Target, RNA 2',3'-cyclic phosphodiesterase from Rhodobacterales: MRAFVALDLPEAIRRPLTRLQAGLSVGRLVDEDNLHLTLAFLGEIDPQKAQDLAARLADLPDAPIELTLTGIDIMGGKKPNLLVMDAAPTQALVTLQDRVRRIAMDAGIEMERRRFRPQVTLARFGKVMTTKDERGLAAFLSLNAPYSLPTELADTVTLYRSHLTGDSADYEPLAEFLLTG

Starting design, a 93-residue minibinder: GTRARFESERVRRYDSEAGRKRDFLRVRMFVEAPRARGGTPHFALVMSAPRDAPDYKEQLRRKNEAYLQTLLPPHASRRERERIRRDFERFLG

In silico complex, binder last:
């Protein structure tokens, strides 16, 4: 199964992000229910590894995460690939991600070594963007350049299964871990 | 000892096998395990099935049994897992 571990977004973050997305005229928007902050991409794993990982995730830290979204950005090479909302890489968030990554490795999951850049994907762009699309995106970025959100508490880490079919993504929650303090 | 309680909700989500959005019954099994490291772990194991499938309850039973056999043993004794199985059957009706 394709799987990932994410920090779930509280309503106080999800709702404003949905309103922000409504201003974008290009790309494919990530549905409100699919907005998340990925902690670990697991790729294709067998069900036994997913279950061992879930059992180990029960030992995550006791405290909710203060999550501060700091601004929109574009990812991709010469052409835009993703519109994202960056999150402040606080010590608590980086520590949580590192712990999730180590737990996944202990469960026998191979993981690429990448610098953690906490972010929420808002939209995906296709291979071809017209000049009109590029101008629309540039206008959106200019209008929303000062966009930020107040700090909010995120209290849930979820193990998701991904179902990817054509232009659709469907994330099935498998286990939810409450960060209590 | 380890205890579980159940909640359900209807969720409209994409079903990749059917190629369309469907209504799912999503069941959360909230697990409270004994203090092993200075606190009680709180987690939910999630099971879903298409509500319009004639065997949707059996699909949920199979998923719950998989959790009872593989994920829960570090957190719940055999006796506790048998109690959880009975409680799940009562919950499903």
């Amino acid at each position: 199964m394709r799987a990932f571990v994410a920090l779930d977004l509280p309503e106080a973050i999800r709702r404003p992000l949905t309103r922000l997305q409504a201003g974008l005229s290009v790309g494919r928007l990530v549905d409100e229910d699919n907005l998340h902050l990925t902690l670990a991409f697991l790729g294709e794993i067998d069900p036994q590894k997913a279950q061992d990982l879930a059992a180990r995730l029960a030992d995550l830290p006791d405290a909710p995460i203060e999550l501060t979204l700091t601004g929109i950005d574009i990812m991709g090479g010469k052409k835009p690939n993703l519109l994202v909302m960056d999150a402040a890489p606080t010590q608590a968030l980086v520590t949580l991600q590192d712990r999730v990554r180590r737990i996944a490795m202990d469960a026998g999951i191979e993981m690429e070594r990448r610098r953690f850049r906490p972010q929420v994907t808002l939209a995906r762009f296709g291979k071809v963007m017209t000049t009109k699309d590029e101008r629309g995106l540039a206008a959106f970025l200019s209008l929303n350049a000062p966009y930020s959100l107040p700090t909010e508490l995120a209290d849930t880490v979820t193990l998701y299964r991904s179902h990817l079919t054509g232009d659709s993504a469907d994330y099935e929650p498998l286990a939810e871990f409450l960060l209590t303090g | 000892g380890t205890r579980a309680r159940f909640e359900s909700e209807r969720v409209r989500r994409y079903d990749s096998e059917a190629g369309r959005k469907r209504d799912f019954l999503r069941v959360r099994m909230f697990v409270e395990a004994p203090r092993a490291r200075g606190g009680t772990p709180h987690f939910a194991l999630v099971m879903s099935a298409p509500r319009d499938a004639p065997d949707y309850k059996e699909q949920l039973r199979r998923k719950n049994e998989a959790y009872l056999q593989t994920l829960l043993p570090p957190h719940a004794s055999r006796r506790e897992r048998e109690r959880i199985r009975r409680d799940f059957e009562r919950f499903l009706g």

The site centred on a strand near the target's C-terminus. The binder's third strand paired with it, with His42, Ala44 and Val46 forming backbone hydrogen bonds to target Leu178, Glu176 and Leu174. The binder's first helix lay against target Gln51, Ala54 and Ala55, while its basic side chains met target Asp170, Glu172 and Glu176. All structures and binding outcomes described here were computed, not measured.

## Mutant 1: positions 8 and 24

Together, p.Ser8Asp and p.Phe24Tyr were predicted to leave the binder holding the target about as tightly as before. Neither position, in the first and second strands respectively, made steady contact with the target before or after mutation. The starting design was retained.

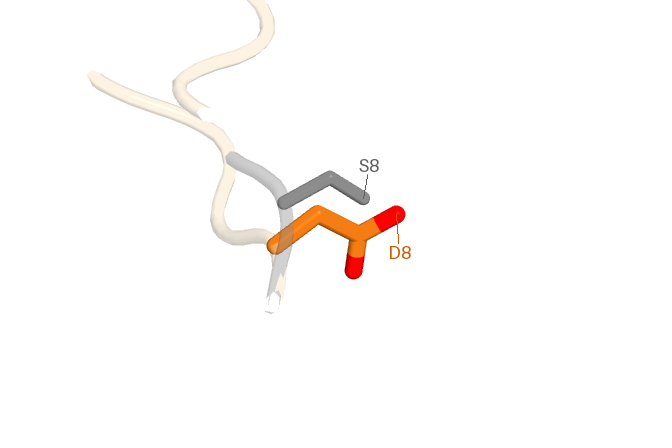
The p.Ser8Asp site, with the old side chain gray and the new one orange; target residues, blue in other close-ups, were too distant to draw. Each close-up shows one of several predicted models, with close polar atoms joined by dashes; the text goes by what most predictions agree on, which may be fewer bonds.

## Mutant 2: position 74

Set against the starting design, p.Pro74Ser showed superior predicted binding and was carried forward. Neither residue had a steady target partner, so the contacts did not explain the gain. Replacing proline, which cannot donate a backbone hydrogen bond, may have eased the geometry of the first helix.

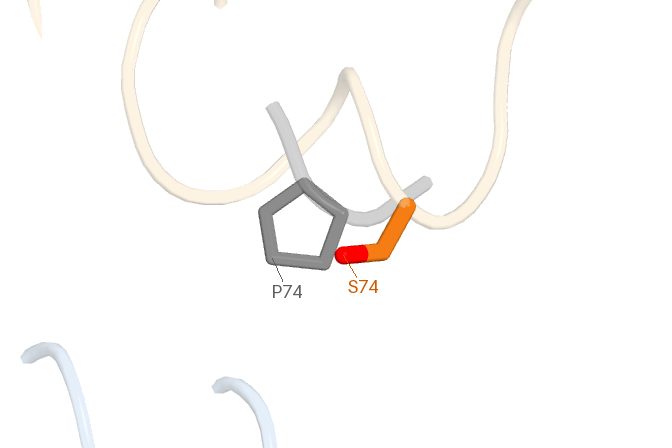
The p.Pro74Ser site, with no target residue near enough to draw.

## Mutant 3: position 44

The p.Ala44Gly mutation made the modelled binder stick far less tightly and was discarded. Glycine preserved the third strand's backbone hydrogen bond to target Glu176. The cost may instead have come from its flexibility, which tends to destabilize strands.

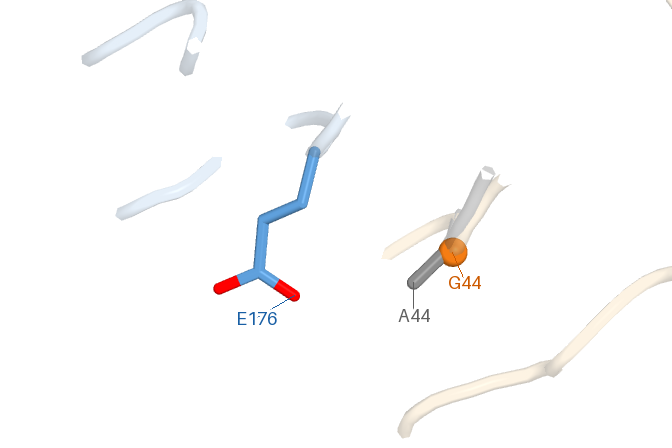
The p.Ala44Gly site beside target Glu176.

## Mutant 4: position 43

With p.Phe43Asp, the binder was expected to hold the target much more weakly, so Phe43 stayed. This third-strand ring had rested against target Ala58 and Phe177. Aspartate still touched Phe177 and hydrogen-bonded to the backbone of target Leu178, but it lost Ala58 and the binder shifted. A short, charged group was probably ill-suited to this nonpolar patch between the target's helix and strand.

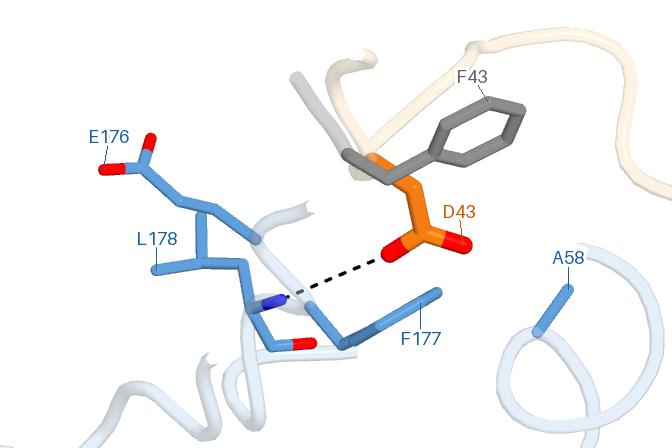
The p.Phe43Asp site with target Ala58, Phe177 and Leu178.

## Mutant 5: position 44

Compared with the best design so far, p.Ala44Ile had inferior predicted binding and was dropped. Isoleucine kept the backbone bond to target Glu176 and added packing against it, while binder Arg28 lost its own packing there. Isoleucine generally suits strands, so crowding seemed a likelier cause than the backbone flexibility proposed for glycine.

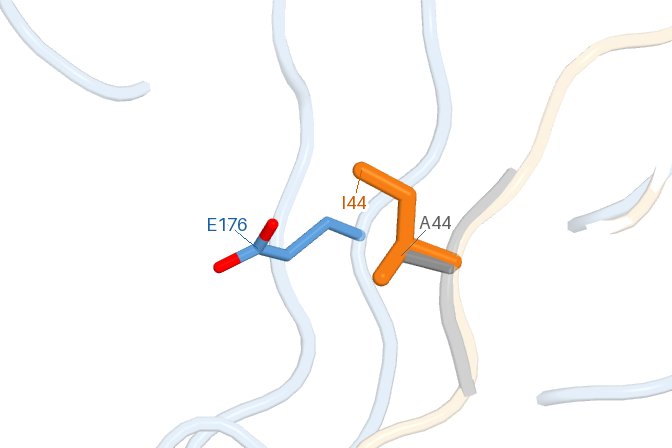
The p.Ala44Ile site beside target Glu176.

## Mutant 6: positions 70 and 71

Combining p.Thr70Gly and p.Leu71Val made the modelled binder stick more tightly, and both first-helix mutations were kept. Position 70 only grazed target Gln51 in either form. Val71 retained leucine's contacts with target Ala54 and Ala55 and added Gln51, while binder His75 gained a hydrogen bond to the Ala55 backbone and packing against target Ala58. Smaller side chains may have let the two helices settle together, although neither mutation could be credited alone.

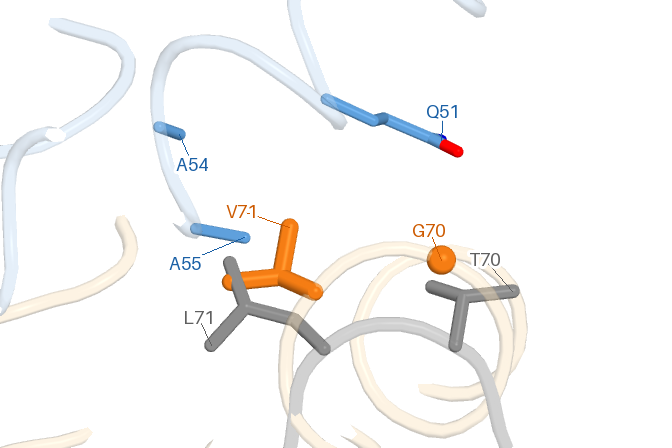
The p.Thr70Gly and p.Leu71Val sites with target Gln51, Ala54 and Ala55.

## Mutant 7: position 75

The p.His75Asn mutation was predicted to leave binding far weaker and was rejected. Asparagine kept neither histidine's hydrogen bond to the target Ala55 backbone nor its contact with target Ala58, and binder Val71 lost its packing against target Ala54. Although asparagine can donate hydrogen bonds, it apparently lacked the reach and ring surface to secure this part of the helix.

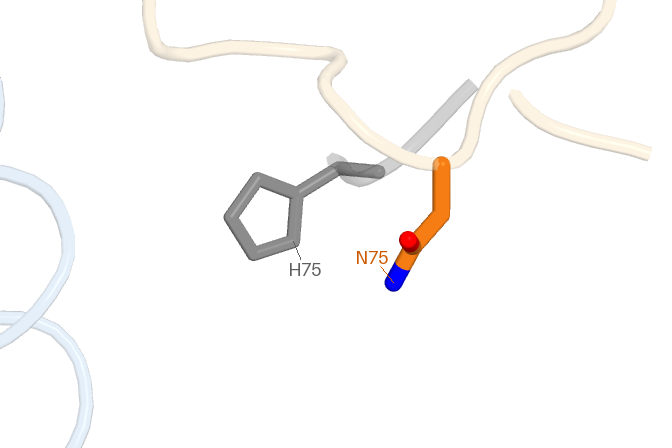
The p.His75Asn site, with the previous binder overlaid on the new pose and no target residue near enough to draw.

## Mutant 8: positions 42 and 71

The mutant carrying p.His42Val and p.Val71Trp was inferior in computed binding to the best design so far and was set aside. His42 had packed against and backbone-bonded to target Leu178, which valine scarcely reached. Trp71 spread across target Ala50, Gln51, Ala54, Leu159, Leu174 and Ala175, but binder His75 lost its hydrogen bond to target Ala55. Weaker strand pairing, a bulky ring displacing the helix, or both could have been responsible.

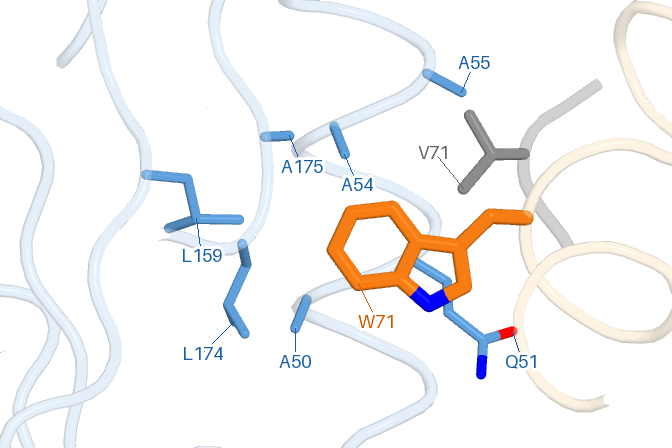
The p.Val71Trp site with target residues including Gln51, Ala54, Leu159 and Leu174.

## Mutant 9: position 41

In the prediction, p.Pro41Ala made the binder stick more tightly, and it joined the best design so far. Both residues merely brushed target Ala58, so local contacts offered no explanation. Alanine may have let the third strand adopt a more regular shape beside His42. Farther away, binder Arg13 and Tyr14 gained hydrogen bonds to target His163 and Asp170, respectively, while Arg13 lost its salt bridge to Asp170.

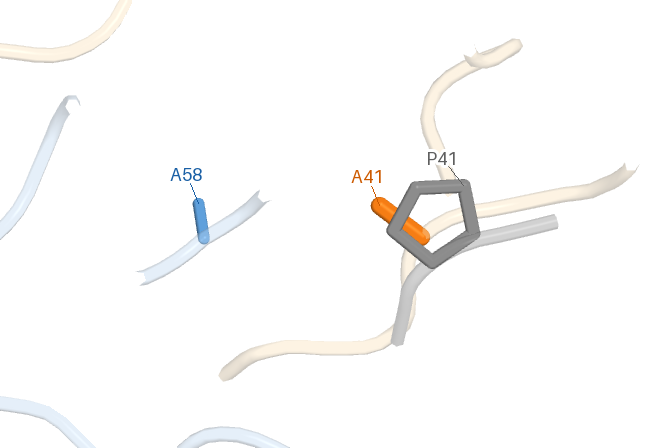
The p.Pro41Ala site beside target Ala58.

## Mutant 10: position 13

After p.Arg13Ser, the binder was expected to hold the target about as tightly, and Arg13 was retained. This first-strand arginine had contacted target His163, Asp170 and Glu172, forming a salt bridge with the last. Serine offered only a hydrogen bond to Asp170, suggesting that the larger polar network brought little net benefit.

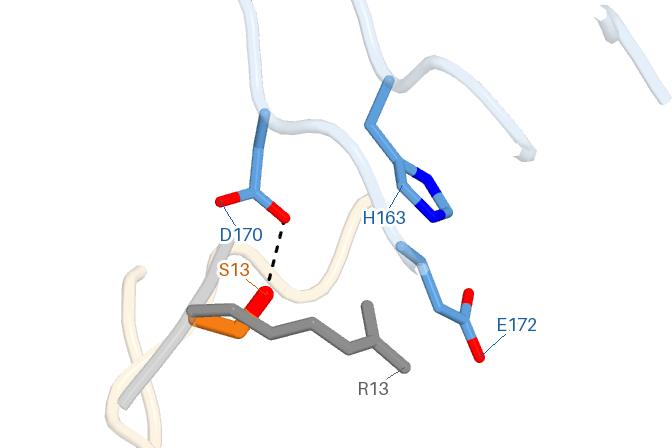
The p.Arg13Ser site with target His163, Asp170 and Glu172.

## Mutant 11: position 14

The predicted binding of p.Tyr14Pro was indistinguishable from that of the best design so far, which stood. Tyrosine had lain against target Thr165 and made a backbone hydrogen bond with target Asp170, whereas proline simply packed against Asp170. Tolerance of a residue that usually disrupts strands suggested that this part of the first strand was peripheral.

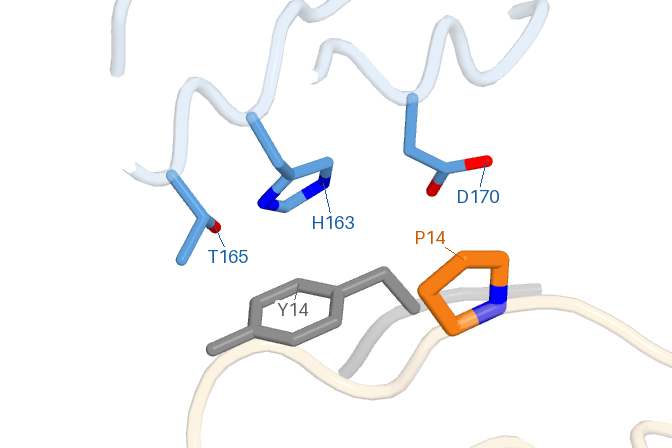
The p.Tyr14Pro site with target His163, Thr165 and Asp170.

## Mutant 12: positions 14 and 70

With p.Tyr14Arg and p.Gly70Phe, the modelled binder stuck much as before, and neither was kept. Arg14 reduced tyrosine's interactions with target Thr165 and Asp170 to glancing contacts, while Phe70 settled against target Gln51, which glycine had hardly reached. The effects may have cancelled, or both positions may simply have been permissive.

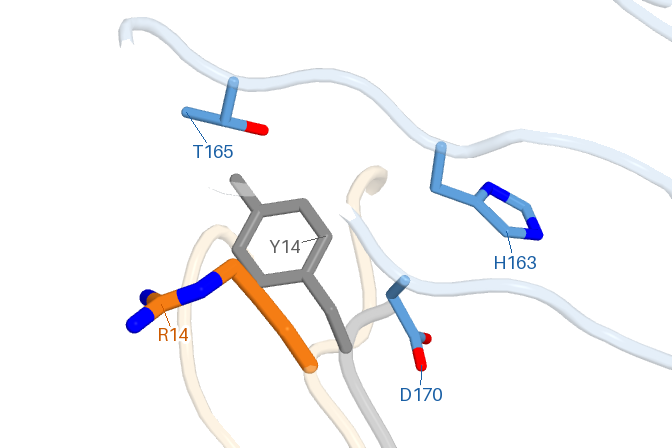
The p.Tyr14Arg site with target His163, Thr165 and Asp170.

## Mutant 13: position 16

The p.Ser16His mutation left predicted binding about as tight and was not adopted. Where the loop serine had skimmed target His163, histidine packed against it and hydrogen-bonded to target Asp170. Binder Arg13 and Tyr14 lost their hydrogen bonds to those same residues, so the new contacts may only have replaced existing ones.

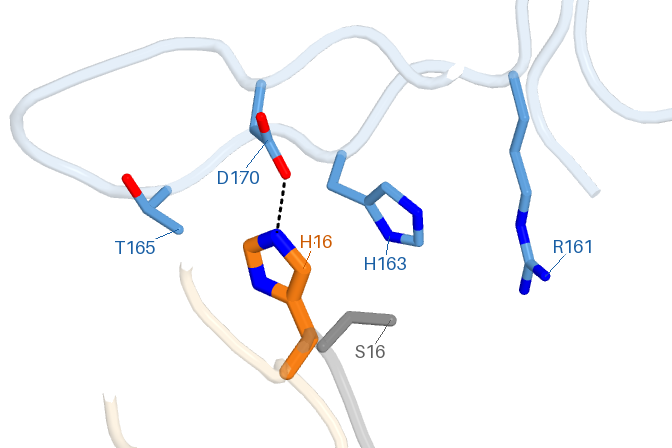
The p.Ser16His site with target Arg161, His163, Thr165 and Asp170.

## Mutant 14: positions 26 and 45

Against the best design so far, p.Arg26Lys with p.Leu45Ile gave inferior computed binding, and both were dropped. Lysine preserved the second-strand charge but largely lost arginine's contact with target Pro173, and binder Arg28 no longer packed against target Glu176. Position 45, in the third strand, remained in marginal contact with target Leu174 and Ala175. Lost packing was a plausible cause, but an effect of isoleucine's branching on the fold could not be excluded.

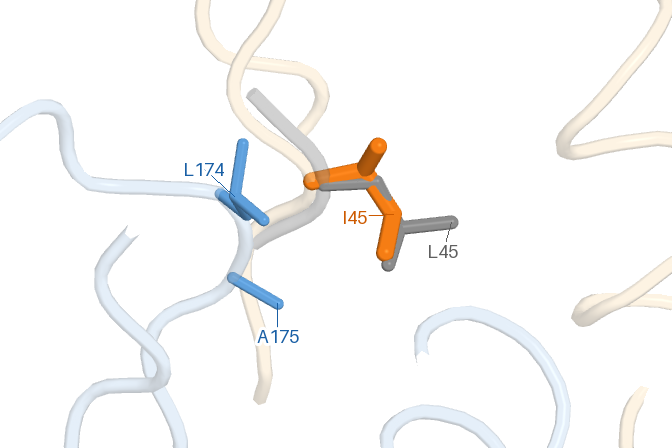
The p.Leu45Ile site with target Leu174 and Ala175.

## Mutant 15: position 48

The p.Ser48Arg mutant was predicted to stick just as before and was not carried forward. In the third strand, serine's hydrogen bond to target Glu172 gave way to salt bridges with target Asp170 and Glu172. Binder Arg13 meanwhile lost its bridge to Glu172 and gained one to Asp170, suggesting that the arginines shared the acidic patch without net gain.

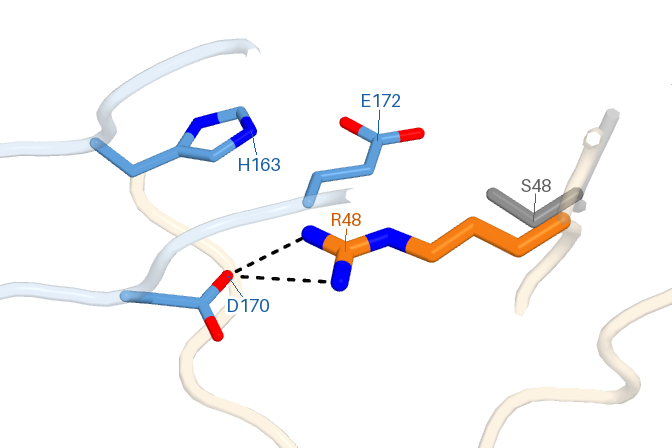
The p.Ser48Arg site with target His163, Asp170 and Glu172.

## Mutant 16: position 71

The p.Val71Pro mutation was expected to loosen the binder's hold, so Val71 remained. Proline kept contact with target Gln51 and Ala55 but lost Ala54. Binder Leu72 now met both alanines, while binder His75 lost its hydrogen bond to Ala55 and binder Arg35 its links to target Asp59 and Gly181. Proline probably distorted the helix that presented His75.

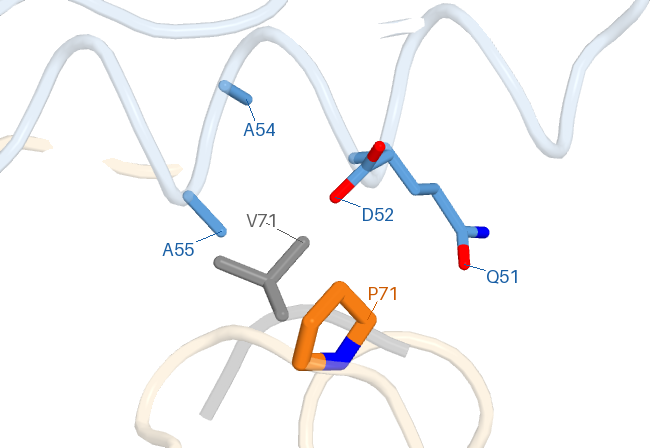
The p.Val71Pro site with target Gln51, Asp52, Ala54 and Ala55.

## Mutant 17: position 37

In computed binding, p.Arg37Gly could not be distinguished from the best design so far, which was retained. The loop arginine had formed a salt bridge with target Asp59, hydrogen-bonded to the target Leu60 backbone and rested on target Pro61. Glycine made no lasting contact. Such interactions may barely repay the cost of immobilizing a long, hydrated side chain.

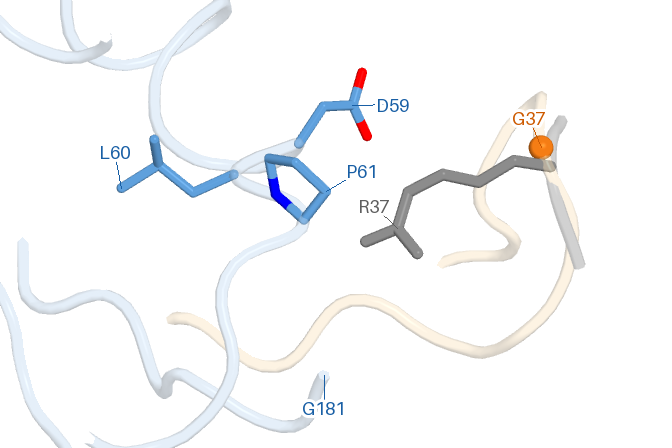
The p.Arg37Gly site with target Asp59, Leu60, Pro61 and Gly181.

## Mutant 18: position 48

With p.Ser48Glu, the modelled binder stuck about as well as before, and Ser48 was kept. Glutamate replaced the hydrogen bond to target Glu172 with packing that brought two negative charges close together. Since serine, arginine and glutamate fared alike, charge appeared to matter little here, perhaps because water screened it.

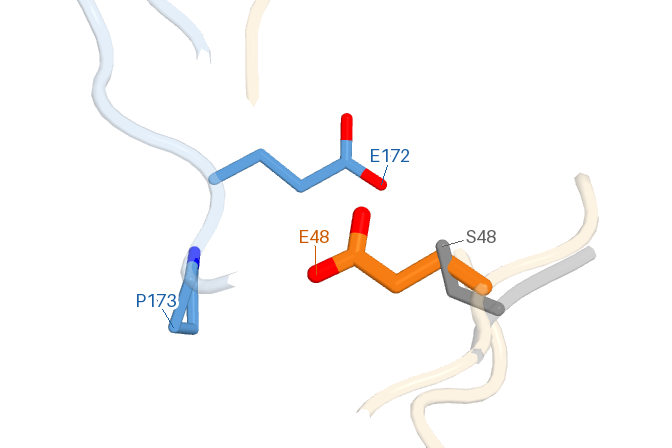
The p.Ser48Glu site with target Glu172 and Pro173.

## The resulting design and the target's preferences

Best design overall: GTRARFESERVRRYDSEAGRKRDFLRVRMFVEAPRARGGTAHFALVMSAPRDAPDYKEQLRRKNEAYLQGVLPSHASRRERERIRRDFERFLG

This design carried p.Pro41Ala, p.Thr70Gly, p.Leu71Val and p.Pro74Ser. Its predicted binding was far better than that of the starting design, and its interface was modelled with confidence.

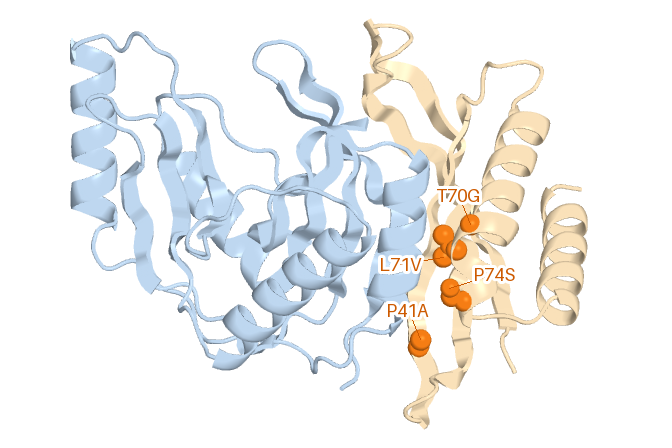
The whole final complex, with the target pale blue, the binder pale orange and side chains that differ from the start as orange spheres.

The predictions favored a binder that engaged the target's C-terminal strand and neighboring helix together. Along the strand, this meant backbone pairing through binder His42, Ala44 and Val46, with a nonpolar ring at position 43 spanning target Ala58 and Phe177. Alanine was preferred at position 44 over both glycine and isoleucine. Binder Arg26 and Arg28 flanked this pairing at target Pro173 and Glu176, although neither was tested alone.

Against the target helix, the favored arrangement had a compact hydrophobic residue, valine, at binder position 71 and a histidine at 75 reaching target Ala55 and Ala58. Every mutant that lost the His75 hydrogen bond had weaker predicted binding. By contrast, binder positions 13, 14, 16, 37 and 48 tolerated the substitutions tried, and added polar contacts there brought no clear benefit. The predictions argued against proline at binder positions 41, 71 and 74, and most strongly against aspartate at 43, glycine at 44 and asparagine at 75.